The target is the IclR-ED domain of KipR, an HTH-type transcriptional regulator from Bacillus subtilis.

Target sequence: IRKIAKPVMEELCREVDEAVQLIMRDGNEAIYVEKIEGTQTVRLYTAIGRRSPLYAGACARSILSFLPREEIEAYIKQTELISIGSGTITDPEKLLQEIDASVQNGYTVSYSELENYTAAIGAPIFNHERQVAAGISIAGFEARFTEDRLPYLTEKVKDAALQISRKIGY

Starting binder sequence: HQYLSIVVDNDTFTPDHLQILLDLIFKIARDGEEDDEIEFVLQSIEGGEPKERRVRVMPKEVARNQ

Predicted complex (target, then binder):
Amino acid sequence: IRKIAKPVMEELCREVDEAVQLIMRDGNEAIYVEKIEGTQTVRLYTAIGRRSPLYAGACARSILSFLPREEIEAYIKQTELISIGSGTITDPEKLLQEIDASVQNGYTVSYSELENYTAAIGAPIFNHERQVAAGISIAGFEARFTEDRLPYLTEKVKDAALQISRKIGY
Amino acid sequence: HQYLSIVVDNDTFTPDHLQILLDLIFKIARDGEEDDEIEFVLQSIEGGEPKERRVRVMPKEVARNQ
Repeated sequence: IRKIAKPVMEELCREVDEAVQLIMRDGNEAIYVEKIEGTQTVRLYTAIGRRSPLYAGACARSILSFLPREEIEAYIKQTELISIGSGTITDPEKLLQEIDASVQNGYTVSYSELENYTAAIGAPIFNHERQVAAGISIAGFEARFTEDRLPYLTEKVKDAALQISRKIGY
Repeated sequence: HQYLSIVVDNDTFTPDHLQILLDLIFKIARDGEEDDEIEFVLQSIEGGEPKERRVRVMPKEVARNQ
């Protein structure tokens, strides 16, 4: 999936000039497996091999939100939602509400959920069995994710996710 | 406590970028905790080879020295 995703991630990065990340599920965690860096002189550091809980941040939640509903509910019931950044969702009911919104919108969004002063937008990548296989996200400084940019940014992330999904048989 | 990691491209860095970094440091110092940290990952190309250095600061300590 990384080799198939990388050209799409590069195009996305050229369009939005924010860090682009590919994330995959490993049990109850998400692993960041690929990245494309933007061109800003001062930019958010992103790392391959980083792990995060599925509930925290737009990229990991783009996997969690699009799992089968019974699996989502089991995950929330068995997971302690601890605060990682100032925006981390720690209330199970609020997390479910955010997941419902993400499913309806087709994308996830986060502000300060893993690191303060950061923002991310994610979308699910589906395989040929129509199961979520990965997530793609953009991430950067919150100040760059202005309200007037959000429709453009969300459109581009969703389109990239769909392109990758089609390439892996969705 | 909070930890934020920021890339700085030294080859394109200007005084305007320095002001951006200072504004961020003072914002975190004002709003954050004593043990909050920023890691700067300073990148450059030297002699055709990529170089990287890491510098850690504690925003509240930086603010006290102003």

Nothing here has been measured: all structures and effects on binding are a model's predictions.

## Variant 1

The binder takes three mutations: isoleucine 20 to phenylalanine, phenylalanine 40 to leucine and glutamine 43 to arginine. The modelled interaction gets stronger, and this becomes the baseline.

On the first helix, Phe20 reaches target Val42 and Phe141, a hydrophobic patch that Ile20 never steadily touches. On the second strand, binder residue 43 trades a hydrogen bond to target Arg43 for a salt bridge with target Glu37, although the two arginines now sit close together. Leu40 stays off the interface. Either new contact could explain the gain.

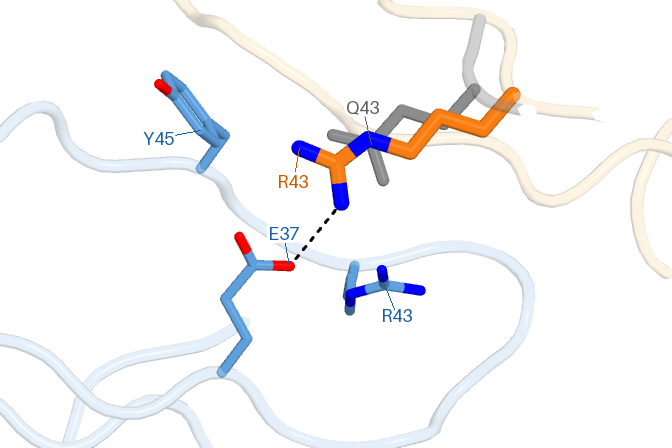
Glutamine 43 to arginine beside target Glu37, Arg43 and Tyr45, with the old side chain gray, the new orange and target residues blue. Only one of the repeated predictions is pictured each time, with dashes for its possible hydrogen bonds; the text goes by what most predictions agree on, which may be fewer bonds.

## Variant 2

With leucine 21 to isoleucine and isoleucine 28 to serine, both in the first helix, the modelled interaction gets slightly stronger. Both carry forward.

Ile21 keeps leucine's contact with target Val42. Ser28 still lies against target Tyr117 and adds a backbone hydrogen bond to it, while binder Asp31 loses its bond there. A small residue may let the helix settle against the ring.

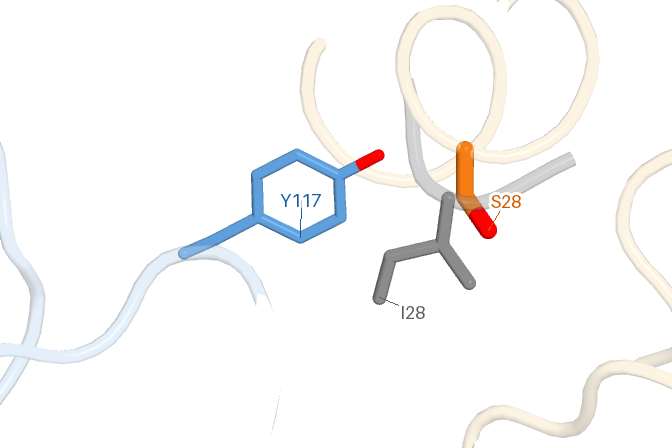
Isoleucine 28 to serine, next to target Tyr117.

## Variant 3

Changing isoleucine 21 to phenylalanine and arginine 54 to tyrosine makes the modelled interaction much weaker, so the baseline stays.

Phe21 loses target Val42, and binder Ser28 separates from target Tyr117, suggesting that the bulky ring disturbs the helix's seating. On the third strand, Tyr54 gives up only a marginal contact with target Tyr45, making position 21 the likelier cause.

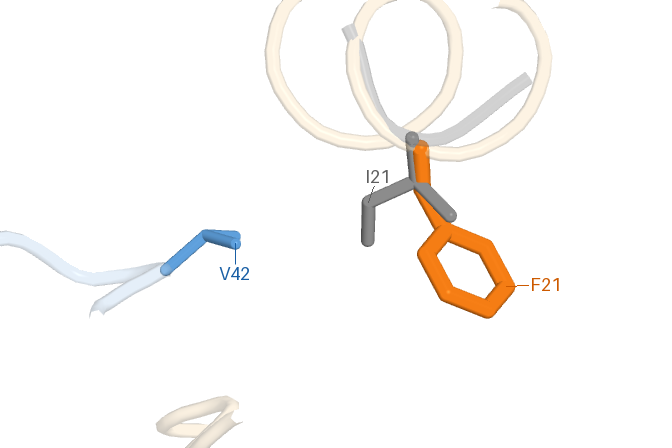
Isoleucine 21 to phenylalanine, with target Val42.

## Variant 4

This variant pairs isoleucine 6 to valine with leucine 24 to phenylalanine. The modelled interaction weakens, and neither is kept.

Val6, on the first strand, still meets target Phe141 but offers less hydrophobic surface. Phe24 adds that same partner to its contact with target Tyr117, yet binder Ser28, a helical turn away, loses its hold on the tyrosine. The larger ring may gain packing at its neighbour's expense.

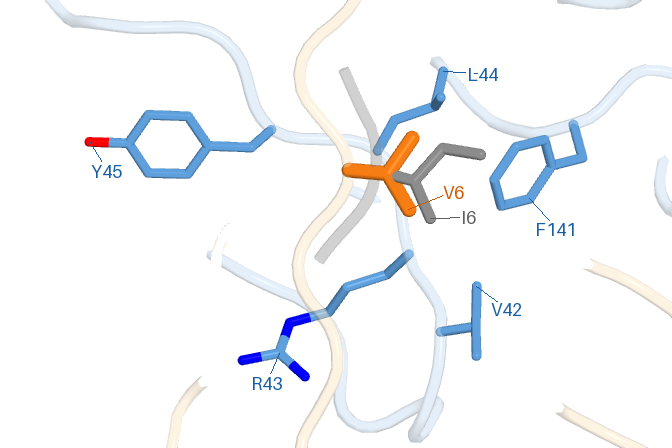
Isoleucine 6 to valine, near target Val42 through Tyr45 and Phe141.

## Variant 5

Serine 5 to threonine, valine 8 to threonine and serine 28 to isoleucine together weaken the modelled interaction and are dropped.

Little changes on the first strand: Thr5 preserves the backbone pairing with target Tyr45, and Thr8 remains peripheral. Ile28 touches target Tyr117 without serine's backbone hydrogen bond, which fits a preference for something small there.

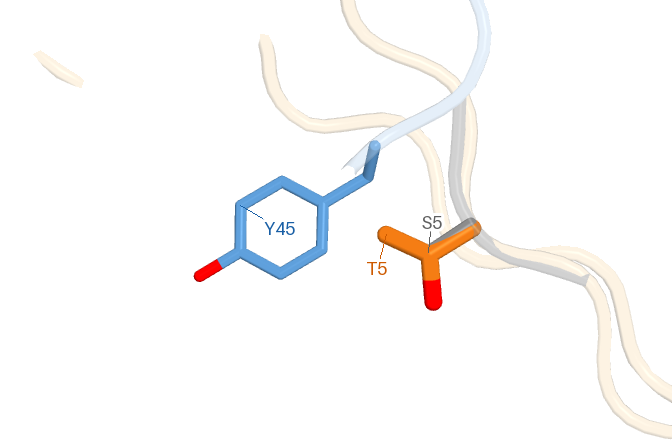
Serine 5 to threonine, beside target Tyr45.

## Variant 6

Next come isoleucine 6 to leucine, asparagine 10 to leucine, aspartate 31 to glutamate and methionine 58 to asparagine. A slightly stronger modelled interaction makes this the baseline.

Glu31 hydrogen-bonds to target Tyr117, which Asp31 only grazes, plausibly because the extra methylene extends its reach from the helix. Binder Ser28 loses its backbone bond, while binder Val41 and Arg54 regain target Tyr45. Leu6 keeps target Phe141, and loop residues 10 and 58 make no lasting contact.

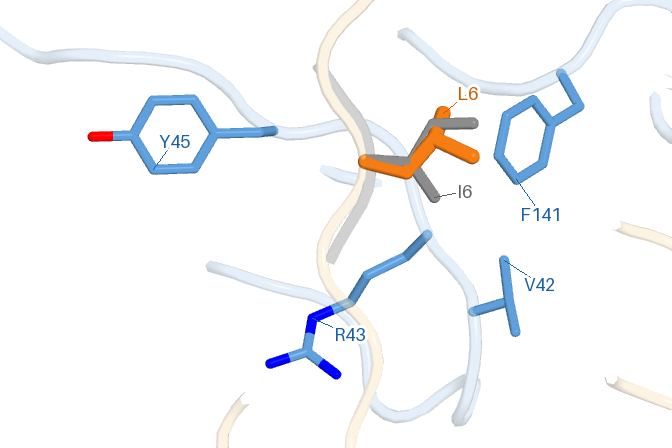
Isoleucine 6 to leucine, among target Val42, Arg43, Tyr45 and Phe141.

## Variant 7

Phenylalanine 13 to leucine, histidine 17 to aspartate, leucine 24 to isoleucine and valine 57 to isoleucine leave the modelled interaction about the same. The baseline stands.

Loop residue Leu13 retains target Thr41, and helix residue Asp17 retains target Thr41 and Val42, so neither contact seems to need a ring. Ile24 switches from target Tyr117 to Phe141, and Ile57 stays clear. Binder Phe20 gains packing as Glu31 loses its hydrogen bond, perhaps an even trade.

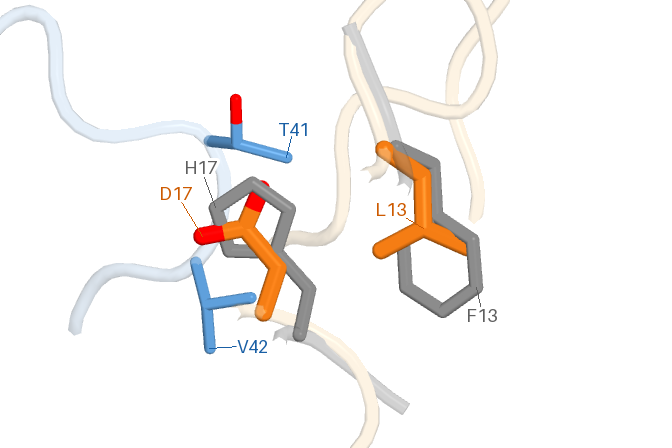
Histidine 17 to aspartate and phenylalanine 13 to leucine, with target Thr41 and Val42.

## Variant 8

After histidine 17 to tyrosine and serine 28 to valine, the modelled interaction is weaker, and both are discarded.

Each helix position keeps its partners, but binder Leu24 loses target Tyr117 and binder Leu4 loses target Glu115. Valine, like isoleucine, branches close to the backbone and may fit poorly at 28, though Tyr17 could also contribute.

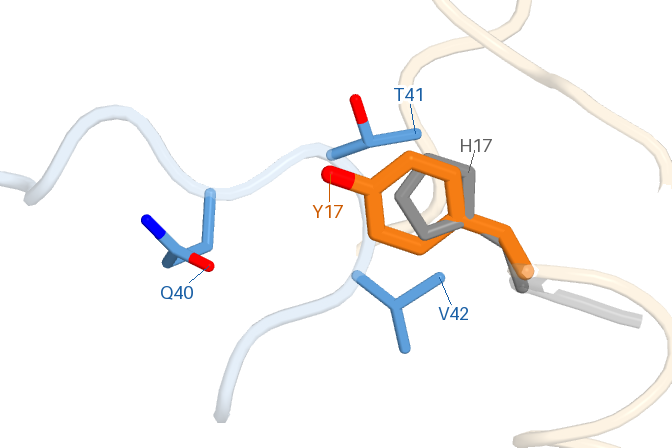
Histidine 17 to tyrosine, beside target Gln40, Thr41 and Val42.

## Variant 9

Here the mutations are glutamine 2 to threonine and histidine 17 to leucine. The modelled interaction gets much weaker, leaving the baseline in place.

Near the binder's N-terminus, Gln2 links two target loops through the backbones of Ile84 and Asn116. Thr2 bonds to the backbone of target Leu114 instead, and may be too short to span the gap. Leu17 keeps histidine's contacts, but its share of the loss is unknown.

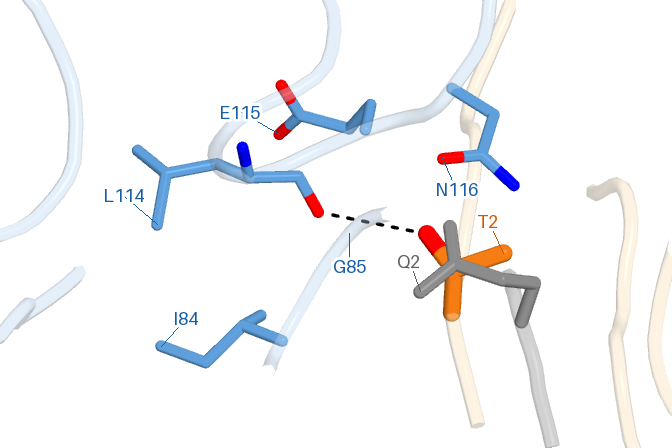
Glutamine 2 to threonine, with target Ile84, Leu114 and Asn116.

## Variant 10

Combining glutamine 2 to asparagine, histidine 17 to aspartate and valine 57 to isoleucine leaves the modelled interaction essentially unchanged. None is adopted.

Asn2 keeps an amide, which both donates and accepts hydrogen bonds. It preserves glutamine's backbone bonds and adds bonds to target Leu114 and the Asn116 side chain, without a net benefit here. Asp17 again holds histidine's contacts, and Ile57, on the third strand, has none.

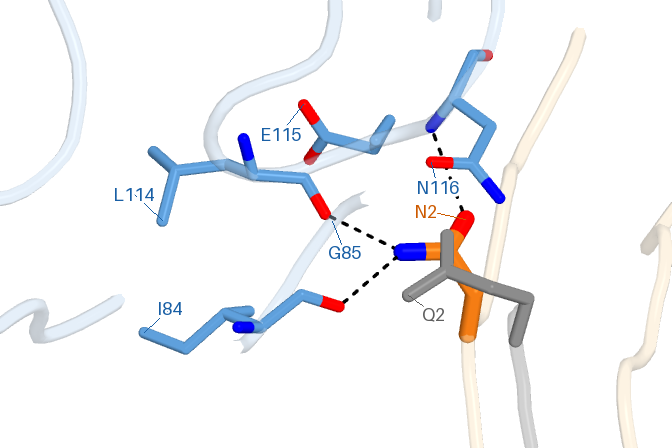
Glutamine 2 to asparagine, among target Ile84, Leu114, Glu115 and Asn116.

## Variant 11

When glutamine 2 to asparagine comes with leucine 18 to phenylalanine, the modelled interaction holds level, and the baseline is retained.

Asn2 again adds the backbone of target Leu114 to its partners. Helix position 18 has no stable target contact with either side chain. Binder Ser28 slips off target Tyr117, which might offset any gain.

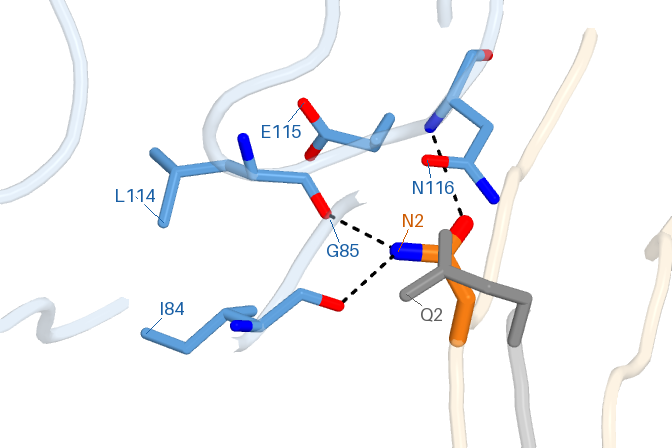
Glutamine 2 to asparagine, near target Ile84, Gly85, Leu114 and Asn116.

## Variant 12

Glutamine 2 to asparagine now accompanies leucine 6 to isoleucine. The modelled interaction gets slightly stronger, and both enter the baseline.

Asn2 bonds to the backbones of target Ile84, Leu114 and Asn116, a fuller network than glutamine's. Ile6 meets target Phe141 as leucine does, and its branching generally suits a strand. Since the other Asn2 variants show no gain, the small benefit may depend on the combination.

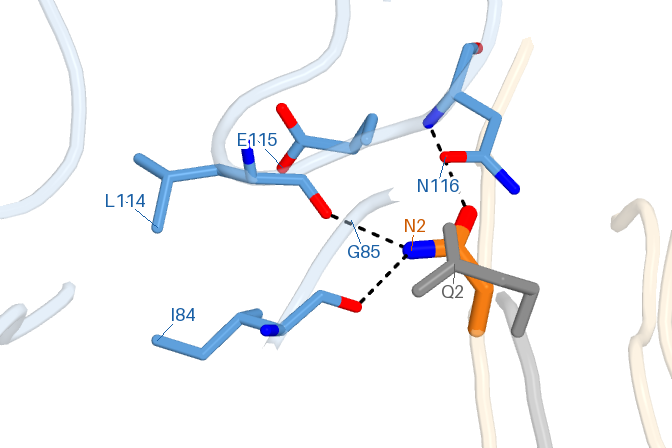
Glutamine 2 to asparagine, alongside target Ile84 and Leu114 through Asn116.

## Variant 13

This set is asparagine 2 to methionine, serine 5 to phenylalanine, isoleucine 21 to tyrosine and lysine 27 to isoleucine. The modelled interaction becomes far weaker, and the set is rejected.

The binder cannot be placed reliably, so there are no new contacts to interpret. Plausible causes include losing the amide at 2 and forcing rings into sites that face target Tyr45 and Val42.

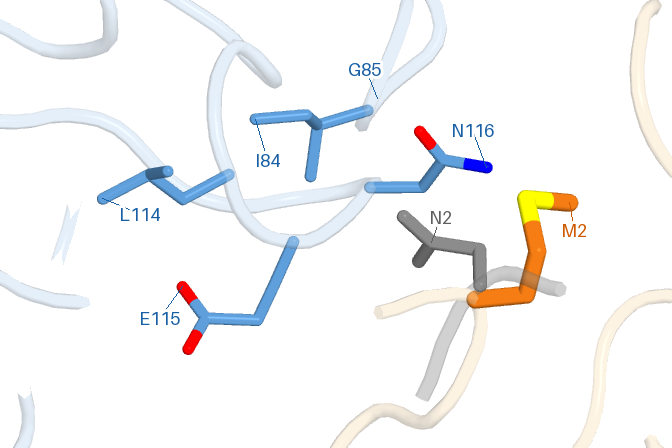
Asparagine 2 to methionine, with target Ile84, Leu114 and Asn116.

## Variant 14

With asparagine 2 to histidine, isoleucine 6 to tyrosine, lysine 27 to serine and glycine 32 to methionine, the modelled interaction weakens sharply. Nothing carries forward.

His2 loses asparagine's whole network, while Tyr6 touches target Leu44 as well as Phe141. Ser27 gains a hydrogen bond to target Tyr117, but binder Ser28, Glu31 and loop residue Met32 all lose touch with it. Disruption at both sites probably outweighs the additions.

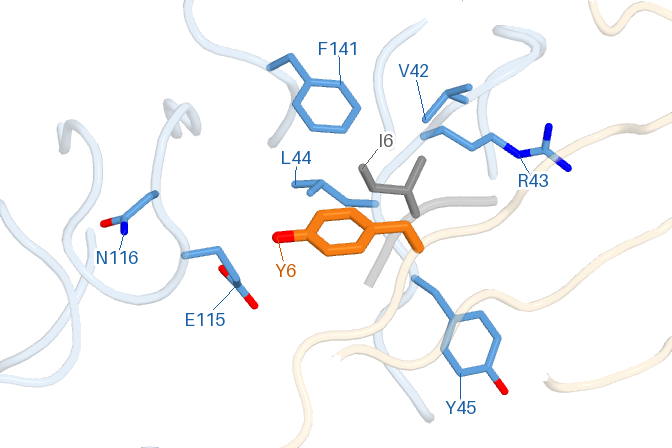
Isoleucine 6 to tyrosine, among target Leu44, Tyr45, Asn116 and Phe141.

## Variant 15

Asparagine 2 to leucine, valine 7 to glutamate, aspartate 9 to threonine and isoleucine 21 to phenylalanine give a much weaker modelled interaction. The baseline stays.

Leu2 has no polar group for the target loops and disengages, and Phe21 again loses target Val42. On the first strand, Glu7 and Thr9 keep their backbone pairing and add, respectively, a salt bridge and a hydrogen bond to target Arg43. However, Glu7 also approaches the negative target Glu37, whose salt bridge with binder Arg43 disappears.

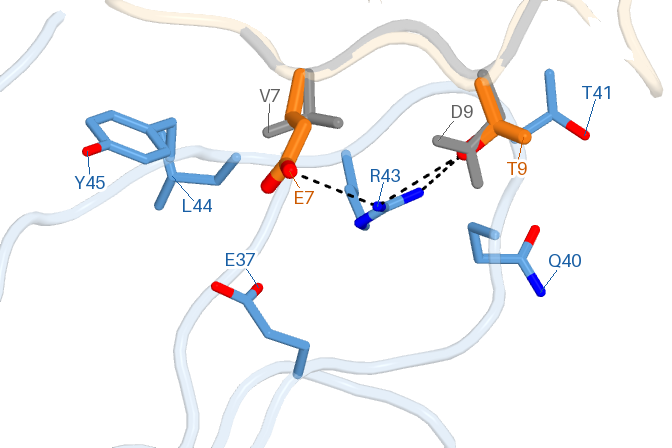
Valine 7 to glutamate and aspartate 9 to threonine, with target Glu37, Thr41 and Arg43.

## Variant 16

The first helix receives proline 15 to glutamate, histidine 17 to aspartate and serine 28 to alanine. The modelled interaction barely moves, so these are set aside.

Position 15 stays off the target, and Asp17 keeps its packing. Ala28 still rests against target Tyr117, although binder Glu31 loses its bond there. Small size may therefore matter more at 28 than serine's hydroxyl.

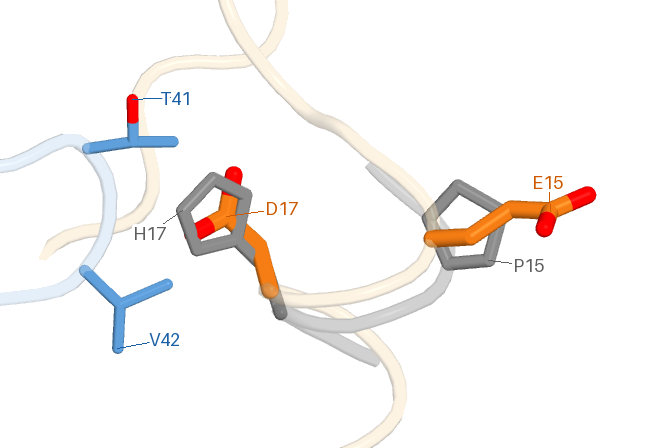
Histidine 17 to aspartate and proline 15 to glutamate, with target Thr41 and Val42.

## Variant 17

The mutations are asparagine 2 to glutamine, tyrosine 3 to leucine, isoleucine 6 to leucine and proline 59 to alanine. The modelled interaction is about as strong as before, and the baseline holds.

Gln2 gives up target Leu114 but still bridges Ile84 and Asn116, and Leu6 keeps target Phe141. Binder position 3 only brushes the target, and 59 has no steady contact. Reversing variant 12 at no evident cost suggests that its advantage is narrow.

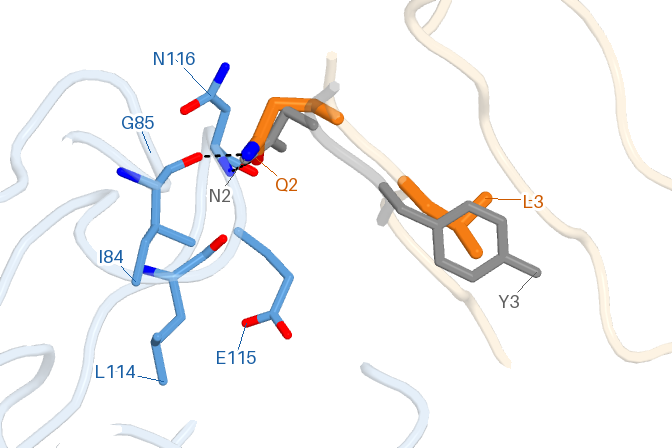
Asparagine 2 to glutamine and tyrosine 3 to leucine, near target Ile84, Glu115 and Asn116.

## Variant 18

Asparagine 2 to histidine plus valine 7 to tyrosine makes the modelled interaction weaker, and neither is retained.

His2 touches target Gly85 and hydrogen-bonds to Asn116, but lacks asparagine's bonds to the target backbone. Tyr7 preserves valine's strand pairing and packing, yet binder Arg43 loses its salt bridge with target Glu37, possibly through crowding. Either loss could matter.

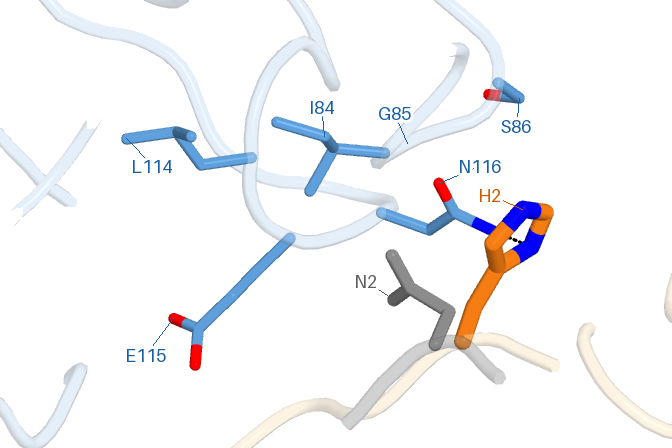
Asparagine 2 to histidine, beside target Ile84, Gly85, Leu114 and Asn116.

## Variant 19

This variant combines valine 7 to glutamate, valine 8 to histidine, phenylalanine 20 to tryptophan and lysine 27 to arginine. The modelled interaction gets much weaker, and the baseline is unchanged.

Glu7 forms a salt bridge with target Arg43, as Arg27 does with target Glu142, but Glu7 again sits near target Glu37. His8 stays peripheral and Trp20 keeps phenylalanine's partners, while binder Thr12 and Phe13 lose their packing against target Thr41. Repulsion or added bulk may outweigh the new charge pairs.

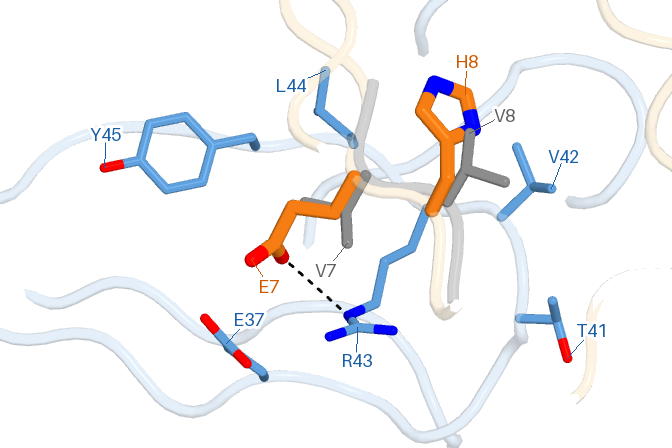
Valine 7 to glutamate and valine 8 to histidine, with target Glu37, Thr41, Val42 and Arg43.

## What the predictions favor

Variant 12 is the best overall, with a confidently predicted interface and a much stronger modelled interaction than the start. It carries Asn2, Leu10, Phe20, Ile21, Ser28, Glu31, Leu40, Arg43 and Asn58.

Final binder sequence: HNYLSIVVDLDTFTPDHLQFILDLIFKSAREGEEDDEIELVLRSIEGGEPKERRVRVNPKEVARNQ

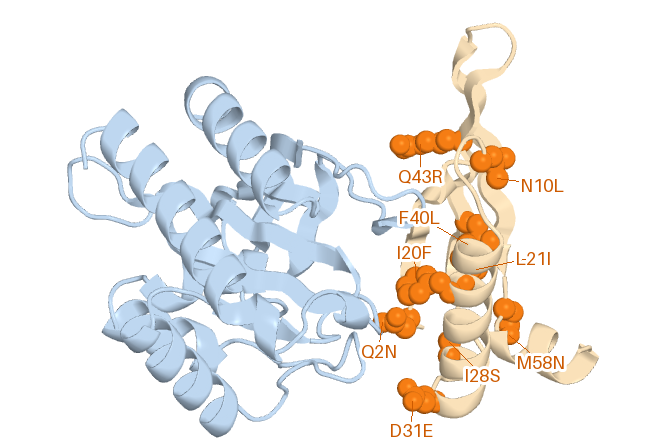
The final complex, with the target pale blue, the binder pale orange and side chains that differ from the start as orange spheres.

Every variant changes several residues, so single-position preferences are inferences. The predictions favor a binder strand whose residues 5, 7 and 9 pair with the backbone of target Tyr45, Arg43 and Thr41, with valine at 7 and isoleucine or leucine at 6 against target Phe141. Just before that strand, asparagine or glutamine at 2 links the target's Ile84 and Asn116 loops.

On the binder helix, they favor phenylalanine at 20 over target Val42 and Phe141, aliphatic residues at 21 and 24, and serine or alanine at 28 against target Tyr117, flanked by binder Lys27 and Glu31. Position 17 accepts histidine or aspartate. On the second strand, binder Arg43 supplies a positive partner for target Glu37.

The substitutions to avoid are those that recur with weaker predicted binding: side chains without an amide at 2, aromatic rings at 21, valine or isoleucine at 28, and glutamate at 7, where reaching target Arg43 also means approaching target Glu37.